# Side-chain changes in a minibinder against a phage gp6-like connector protein

The target was the phage gp6-like head-tail connector protein from Bacillota.

Target sequence: MDLASGKITIQEVKDYLRIDYEDDDNYISDLIDVSDFYIDKAVGSAYKSLPAYEKIAILVQKKIIKDMYDERSTTVTDRTKQSIIVTTIFENLESAQWET

Starting binder sequence: DEEEERLRRKAKRAVSRLRKGVKALKASDLDQDALERLIDAAEGILDEFDTEEEYEAFFEAYDEVVAAAEDD

Co-folded model of the target and the binder:
Amino acid sequence: MDLASGKITIQEVKDYLRIDYEDDDNYISDLIDVSDFYIDKAVGSAYKSLPAYEKIAILVQKKIIKDMYDERSTTVTDRTKQSIIVTTIFENLESAQWET
Amino acid sequence: DEEEERLRRKAKRAVSRLRKGVKALKASDLDQDALERLIDAAEGILDEFDTEEEYEAFFEAYDEVVAAAEDD
Repeated sequence: MDLASGKITIQEVKDYLRIDYEDDDNYISDLIDVSDFYIDKAVGSAYKSLPAYEKIAILVQKKIIKDMYDERSTTVTDRTKQSIIVTTIFENLESAQWET
Repeated sequence: DEEEERLRRKAKRAVSRLRKGVKALKASDLDQDALERLIDAAEGILDEFDTEEEYEAFFEAYDEVVAAAEDD
């Protein structure tokens, strides 16, 4: 299942986030599923048959996960600065999906 | 910092080449608009890259796309 999808692993995410503890493993797994769903919804599954484009999708996924993970640890100041780029990526991807 | 700006500009040129490659892809089974949207998302995150490692991973993926296109 995850072999066919080229799905990012929890350990890969933890390495990117520089986490060496396991307290958030379930949350990270949820973030992987959510981000995978949003990418599939926004761009479809065409990249999954093209290994090079799959690597590009994984890069986008890592950045989305990082922004969601960092946003979990909120402060008032951080909320007002929220990641405009991640929000813009999701909004652009959803808009393109609707037009097709 | 100046090196980061140079890497980002190089990556954006690579994105432009990826878009051209997707448009040249004529496989009837592929959704070219979907692949273009993926590349647009990748362009969006380039401004958020903080490390040379992130740029290197992008260039590795870019090089693989170019190599795959050269087989056609």

All structures and outcomes described here were computed predictions, and none was measured.

## Trial 1: E48->W

In binder helix 2, E48 touched target I85 and formed a salt bridge and a backbone hydrogen bond with K63, but lay near the like-charged D67. With tryptophan there, the binder scored below the starting design and could not be placed reliably. The bulky ring may have fitted this charged site poorly.

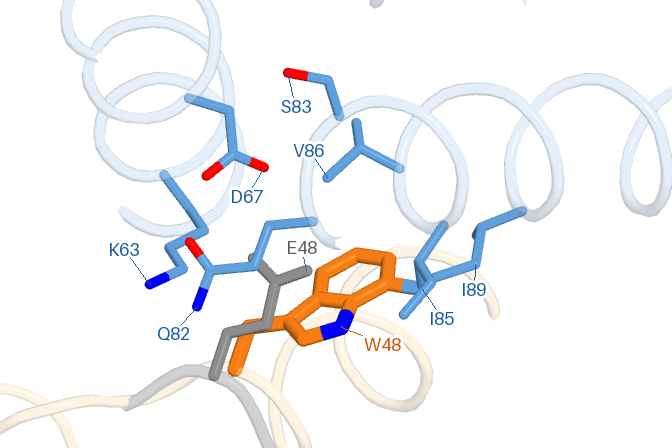
E48->W near target K63, D67 and I85, with the old side chain gray, the new one orange and target residues blue. The close-ups each come from a single predicted structure, whose polar contacts are dashed; the text goes by what most predictions agree on, which may be fewer bonds.

## Trial 2: R37->L

Binder R37, in helix 2, hydrogen-bonded to the backbone of target A42. The change to leucine was predicted to be deleterious. No dependable complex emerged, perhaps because this position suited a long, polar side chain better than a hydrophobic one.

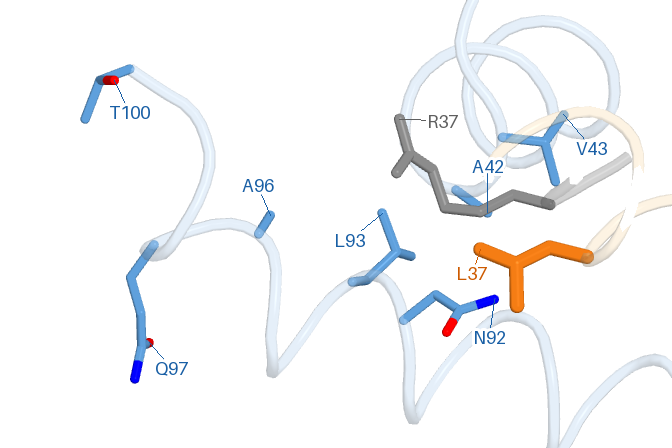
R37->L with target A42, V43 and N92.

## Trial 3: A34->I and E64->H

Binder A34 (helix 2) touched target V43, while binder E64 (helix 3) lay against target A52 and formed a salt bridge with K55. The double variant scored far below the starting design. Its placement was uncertain, and the possible costs of added bulk and lost charge could not be separated.

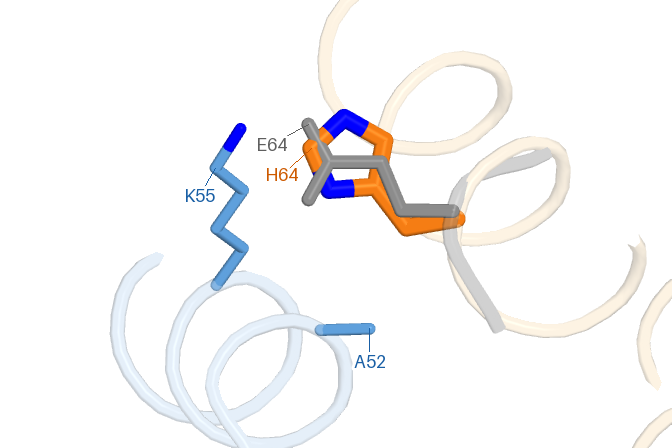
E64->H beside target A52 and K55, with the variant superimposed on the earlier design's pose.

## Trial 4: L38->I

L38, in binder helix 2, nestled among target V43, Y47, Y53, I56 and A57. The isoleucine variant was predicted to bind much more weakly than the starting design and had no convincing binding mode. Isoleucine is equally large but branches nearer the backbone, so this hydrophobic pocket probably selected for shape.

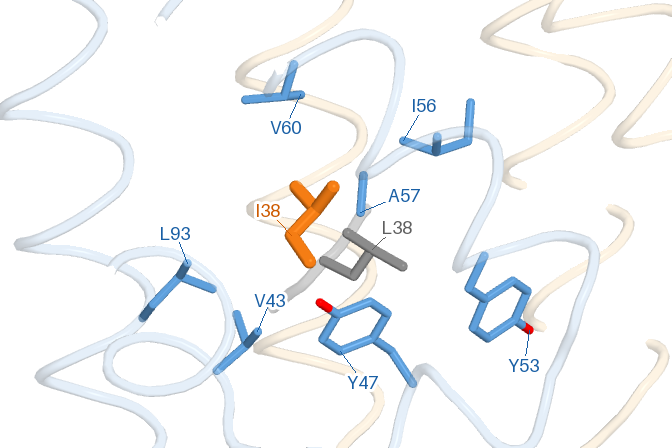
L38->I among target V43, Y47, Y53, I56 and A57.

## Trial 5: E48->T and V65->A

Binder E48 paired with target K63 close to the acidic D67, and binder V65 (helix 3) rested on target A52 and Y53. Together the changes were predicted to be beneficial, and both were kept.

T48 retained only the backbone hydrogen bond to target K63, while A65 met target A52 and I56. Binder L18, V22 and A68 gained interactions with target I56, Y53 and P51, respectively, although others were lost, including the hydrogen bond from binder E54 to target Y16. Reduced repulsion or closer seating of the helices may have helped, but neither change was isolated in this trial.

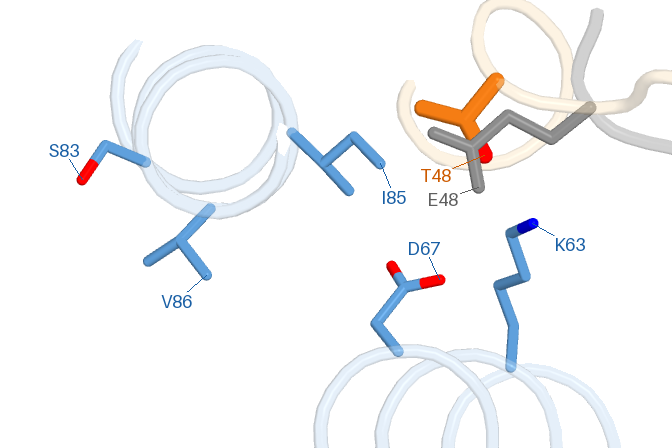
E48->T near target K63, D67 and I85.

## Trial 6: A34->Q

Binder A34 now only grazed target V43 and A46. With glutamine, the binder was predicted to bind more tightly and became the best design so far.

Q34 lay along target V43, G44 and A46 and hydrogen-bonded to the backbone of S45 and A46, while binder D31 also reached A46. Glutamine's amide can satisfy exposed backbone groups, which probably outweighed the loss of hydrogen bonds from binder R37 and T48.

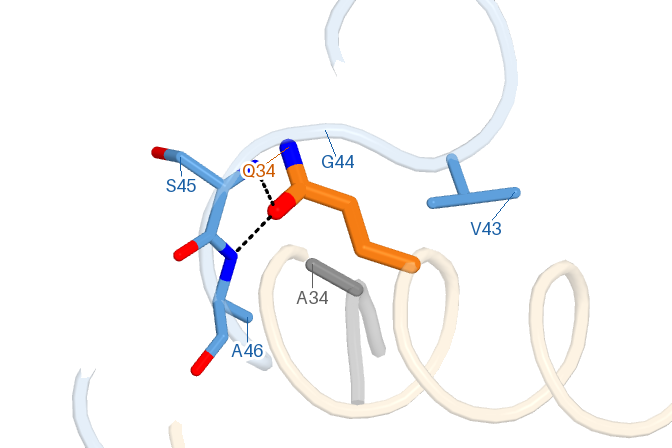
A34->Q beside target V43, G44, S45 and A46.

## Trial 7: L25->M

L25, in a binder loop, leaned on target Y53. Methionine was predicted to be neutral and was not adopted. It reached target L50 as well as Y53, but the extra contact apparently added little.

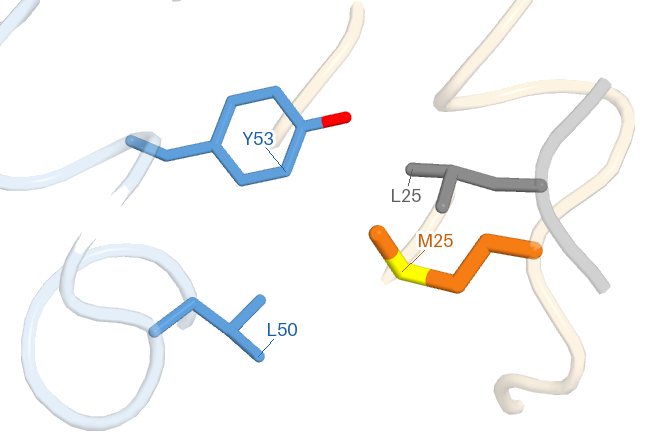
L25->M with target L50 and Y53.

## Trial 8: I45->V and F58->A

Binder I45 (helix 2) contacted target L59, V60 and K63, and binder F58 (helix 3) also covered L59. Shortening both was predicted to be strongly deleterious. The complex could not be modelled with confidence. Loss of buried hydrophobic surface was a plausible cause, though each change's share was unknown.

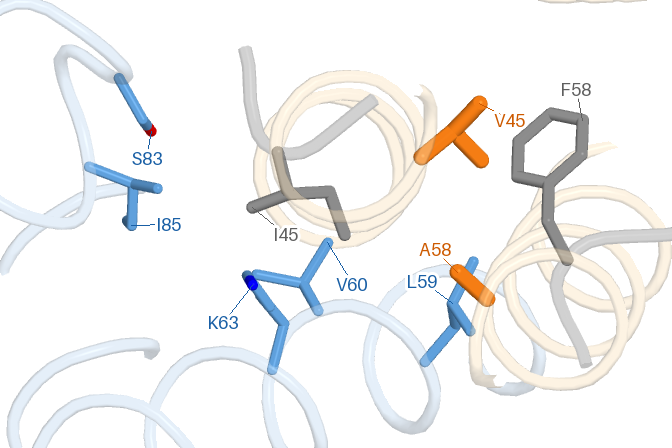
I45->V and F58->A near target L59, V60 and K63, with the variant superimposed on the earlier design's pose.

## Trial 9: T48->E

Binder T48 made only glancing contact with target K63. With the original glutamate restored, the variant scored far below the best design so far. E48 touched target K81 and did not recover its salt bridge to K63. Taken with the tryptophan result, this suggested that a small, uncharged residue suited the position.

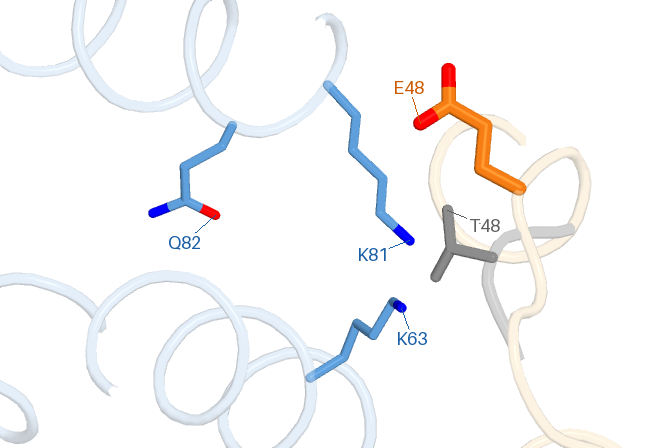
T48->E with target K63, K81 and Q82.

## Trial 10: L38->I and A61->Q

Binder L38 occupied the pocket of target V43, Y47, Y53, I56 and A57, and binder A61 (helix 3) touched target L59. The variant was predicted to bind far more weakly than the best design so far.

I38 held on to only target V43 and A57, whereas Q61 kept target L59 and added a hydrogen bond to K62. Poor pocket filling was the likely problem, since L38->I alone had been costly, but Q61 may have contributed.

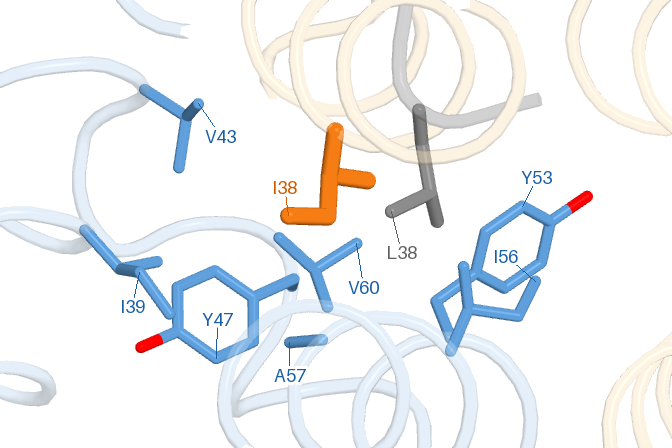
L38->I with target V43, Y47, Y53 and A57.

## Trial 11: A65->M

Binder A65 sat against target A52 and I56. The methionine variant scored below the best design so far. M65 contacted target A52 and Y53, as the original valine had, and binder A68 lost target P51. A larger side chain may have held this end of helix 3 away from the target.

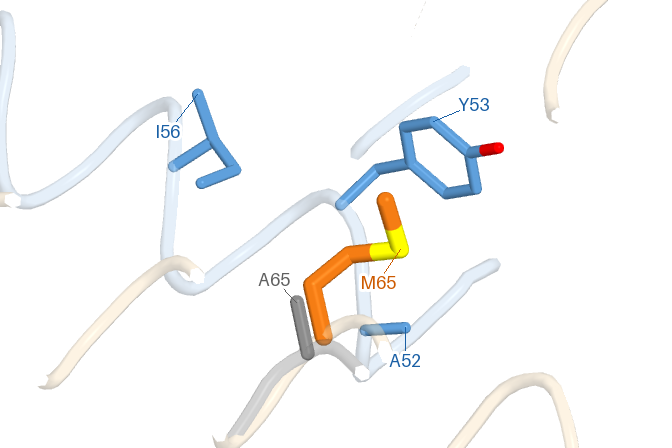
A65->M near target A52, Y53 and I56, with the old binder superimposed on the new pose.

## Trial 12: V22->A and F58->P

Binder V22 (helix 1) touched target Y53 and made a backbone hydrogen bond to it, while binder F58 lay on target L59. The pair of changes was predicted to be highly deleterious, leaving no reliable arrangement of the two chains. Proline may have disrupted helix 3, and alanine offered less surface to the tyrosine, but neither was tested alone.

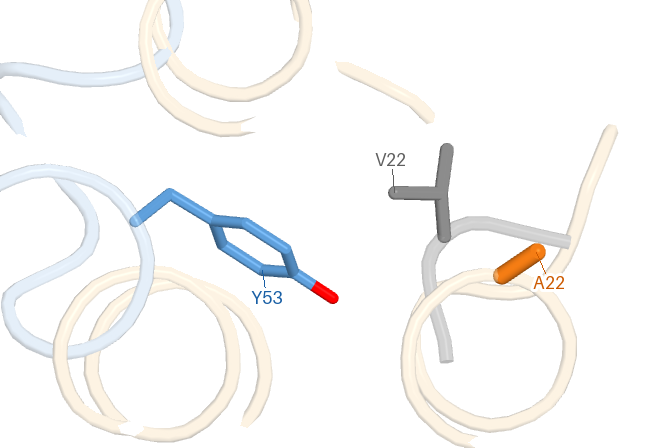
V22->A beside target Y53, with the variant superimposed on the earlier design's pose.

## Trial 13: E64->Q

Binder E64 still rested against target K55, now without a salt bridge. The glutamine variant scored level with the best design so far and was not kept. Q64 preserved the contact, suggesting that negative charge mattered little here.

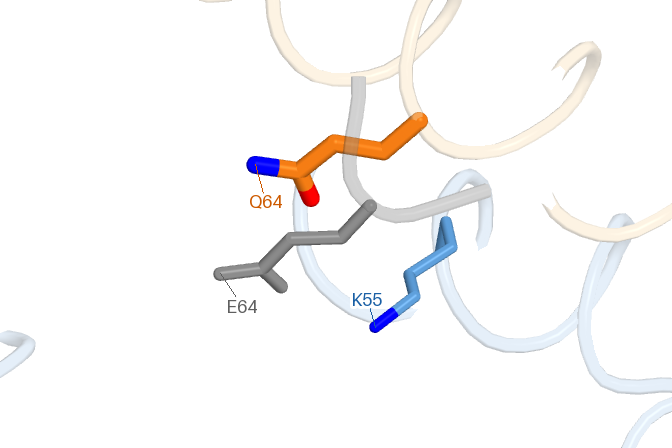
E64->Q beside target K55.

## Trial 14: G44->K and D72->Q

Neither G44, in binder helix 2, nor D72, at the binder's C-terminus, touched the target consistently. The double variant scored above the best design so far, and both changes were carried forward.

K44 reached target T88, while Q72 still had no stable partner. That contact, a helix steadied by replacing glycine, or reduced negative charge against an acidic target could each have helped, so neither change could be credited alone.

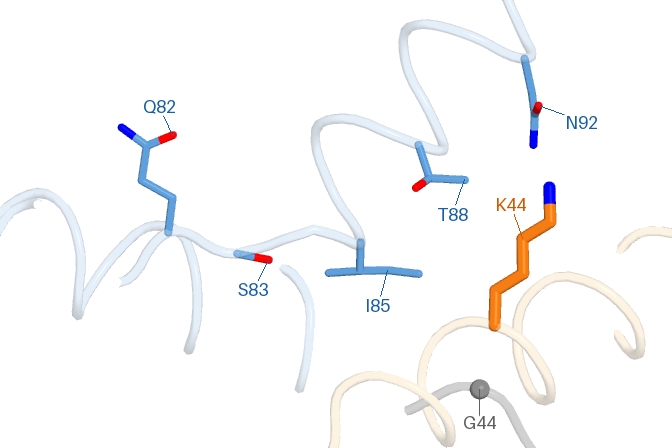
G44->K near target I85, T88 and N92.

## Trial 15: A41->L

A41, in binder helix 2, only brushed target V60 and I85. The leucine variant was predicted to bind more tightly and became the best design so far.

L41 contacted target Y38, V43 and V60, probably filling hydrophobic space that alanine had left open. Nearby, binder I45 exchanged target L59 and V60 for I64, and binder K44 lost target T88.

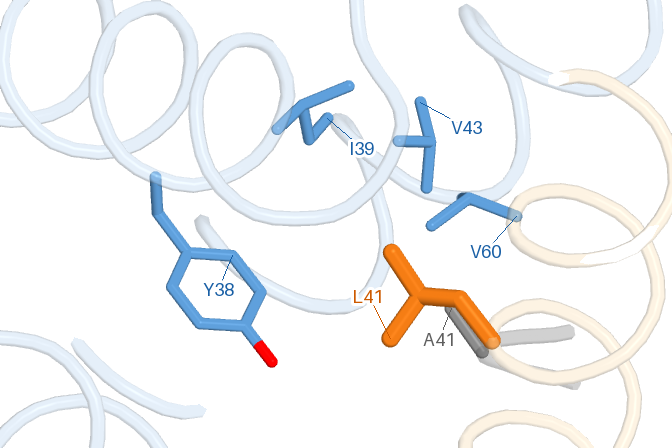
A41->L among target Y38, I39, V43 and V60.

## Trial 16: L38->N and F49->D

Binder L38 was surrounded by target V43, Y47, Y53 and A57, and F49, in a binder loop, lay against target K63. This variant scored far below the best design so far and had no trustworthy placement. Burying a polar amide in the hydrophobic pocket was probably unfavorable, although replacing the aromatic ring with an acid may also have hurt.

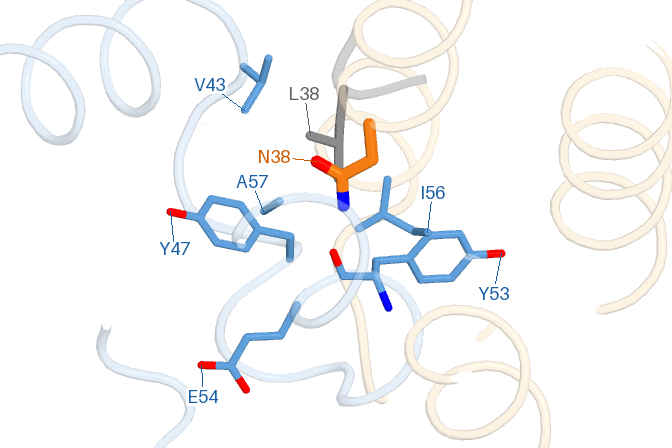
L38->N among target V43, Y47, Y53 and A57, with the variant superimposed on the earlier design's pose.

## Trial 17: F49->W and E64->Q

Binder F49 and E64 touched target K63 and K55, respectively. Changing both was predicted to be strongly deleterious.

W49 contacted target L59 and K63, and Q64 hydrogen-bonded to target K55, but binder L41 lost target Y38 and V43. Because E64->Q alone had been neutral in an earlier design, tryptophan was the likelier cause, perhaps by shifting helix 2.

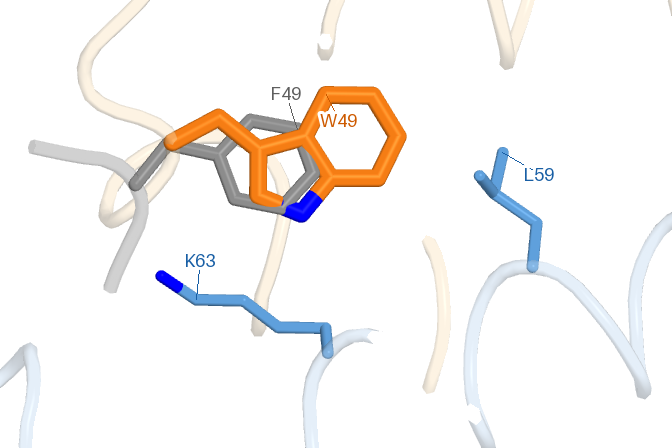
F49->W with target L59 and K63.

## The final design

The best design overall carried A34->Q, A41->L, G44->K, E48->T, V65->A and D72->Q. It scored far above the starting design, and its interface was predicted with confidence.

Final binder sequence: DEEEERLRRKAKRAVSRLRKGVKALKASDLDQDQLERLIDLAEKILDTFDTEEEYEAFFEAYDEAVAAAEDQ

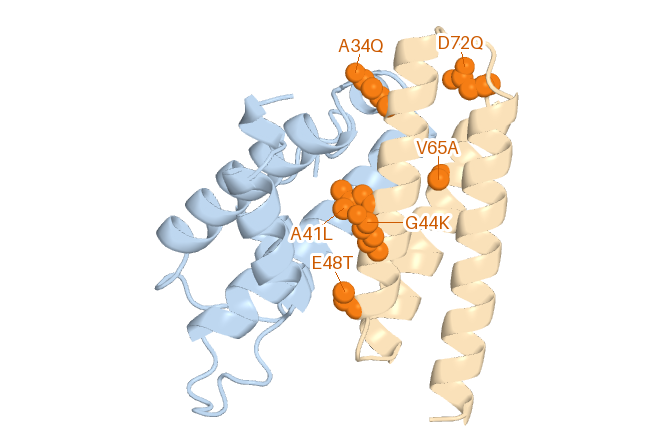
The final complex, with the target pale blue, the binder pale orange and side chains that differ from the start as orange spheres.

## What the predictions favored

The predictions favored a hydrophobic face on binder helix 2. Binder L35 and L38 engaged target Y47 and Y53, binder L41 spanned target Y38, V43 and V60, and binder I45 met target K63, I64 and I85. Leucine was preferred to isoleucine at binder position 38 and to alanine at 41. Beside this face, glutamine at 34 supplied hydrogen bonds to the target backbone.

Small residues were favored at two binder positions, threonine at 48 and alanine at 65, whereas 25 and 64 tolerated conservative changes. Binder K44 and Q72 were supported only as a pair.

The predictions argued against tryptophan or glutamate at binder position 48, leucine at 37 and methionine at 65. They also supported keeping binder V22, I45, F49 and F58, although that evidence came only from paired changes.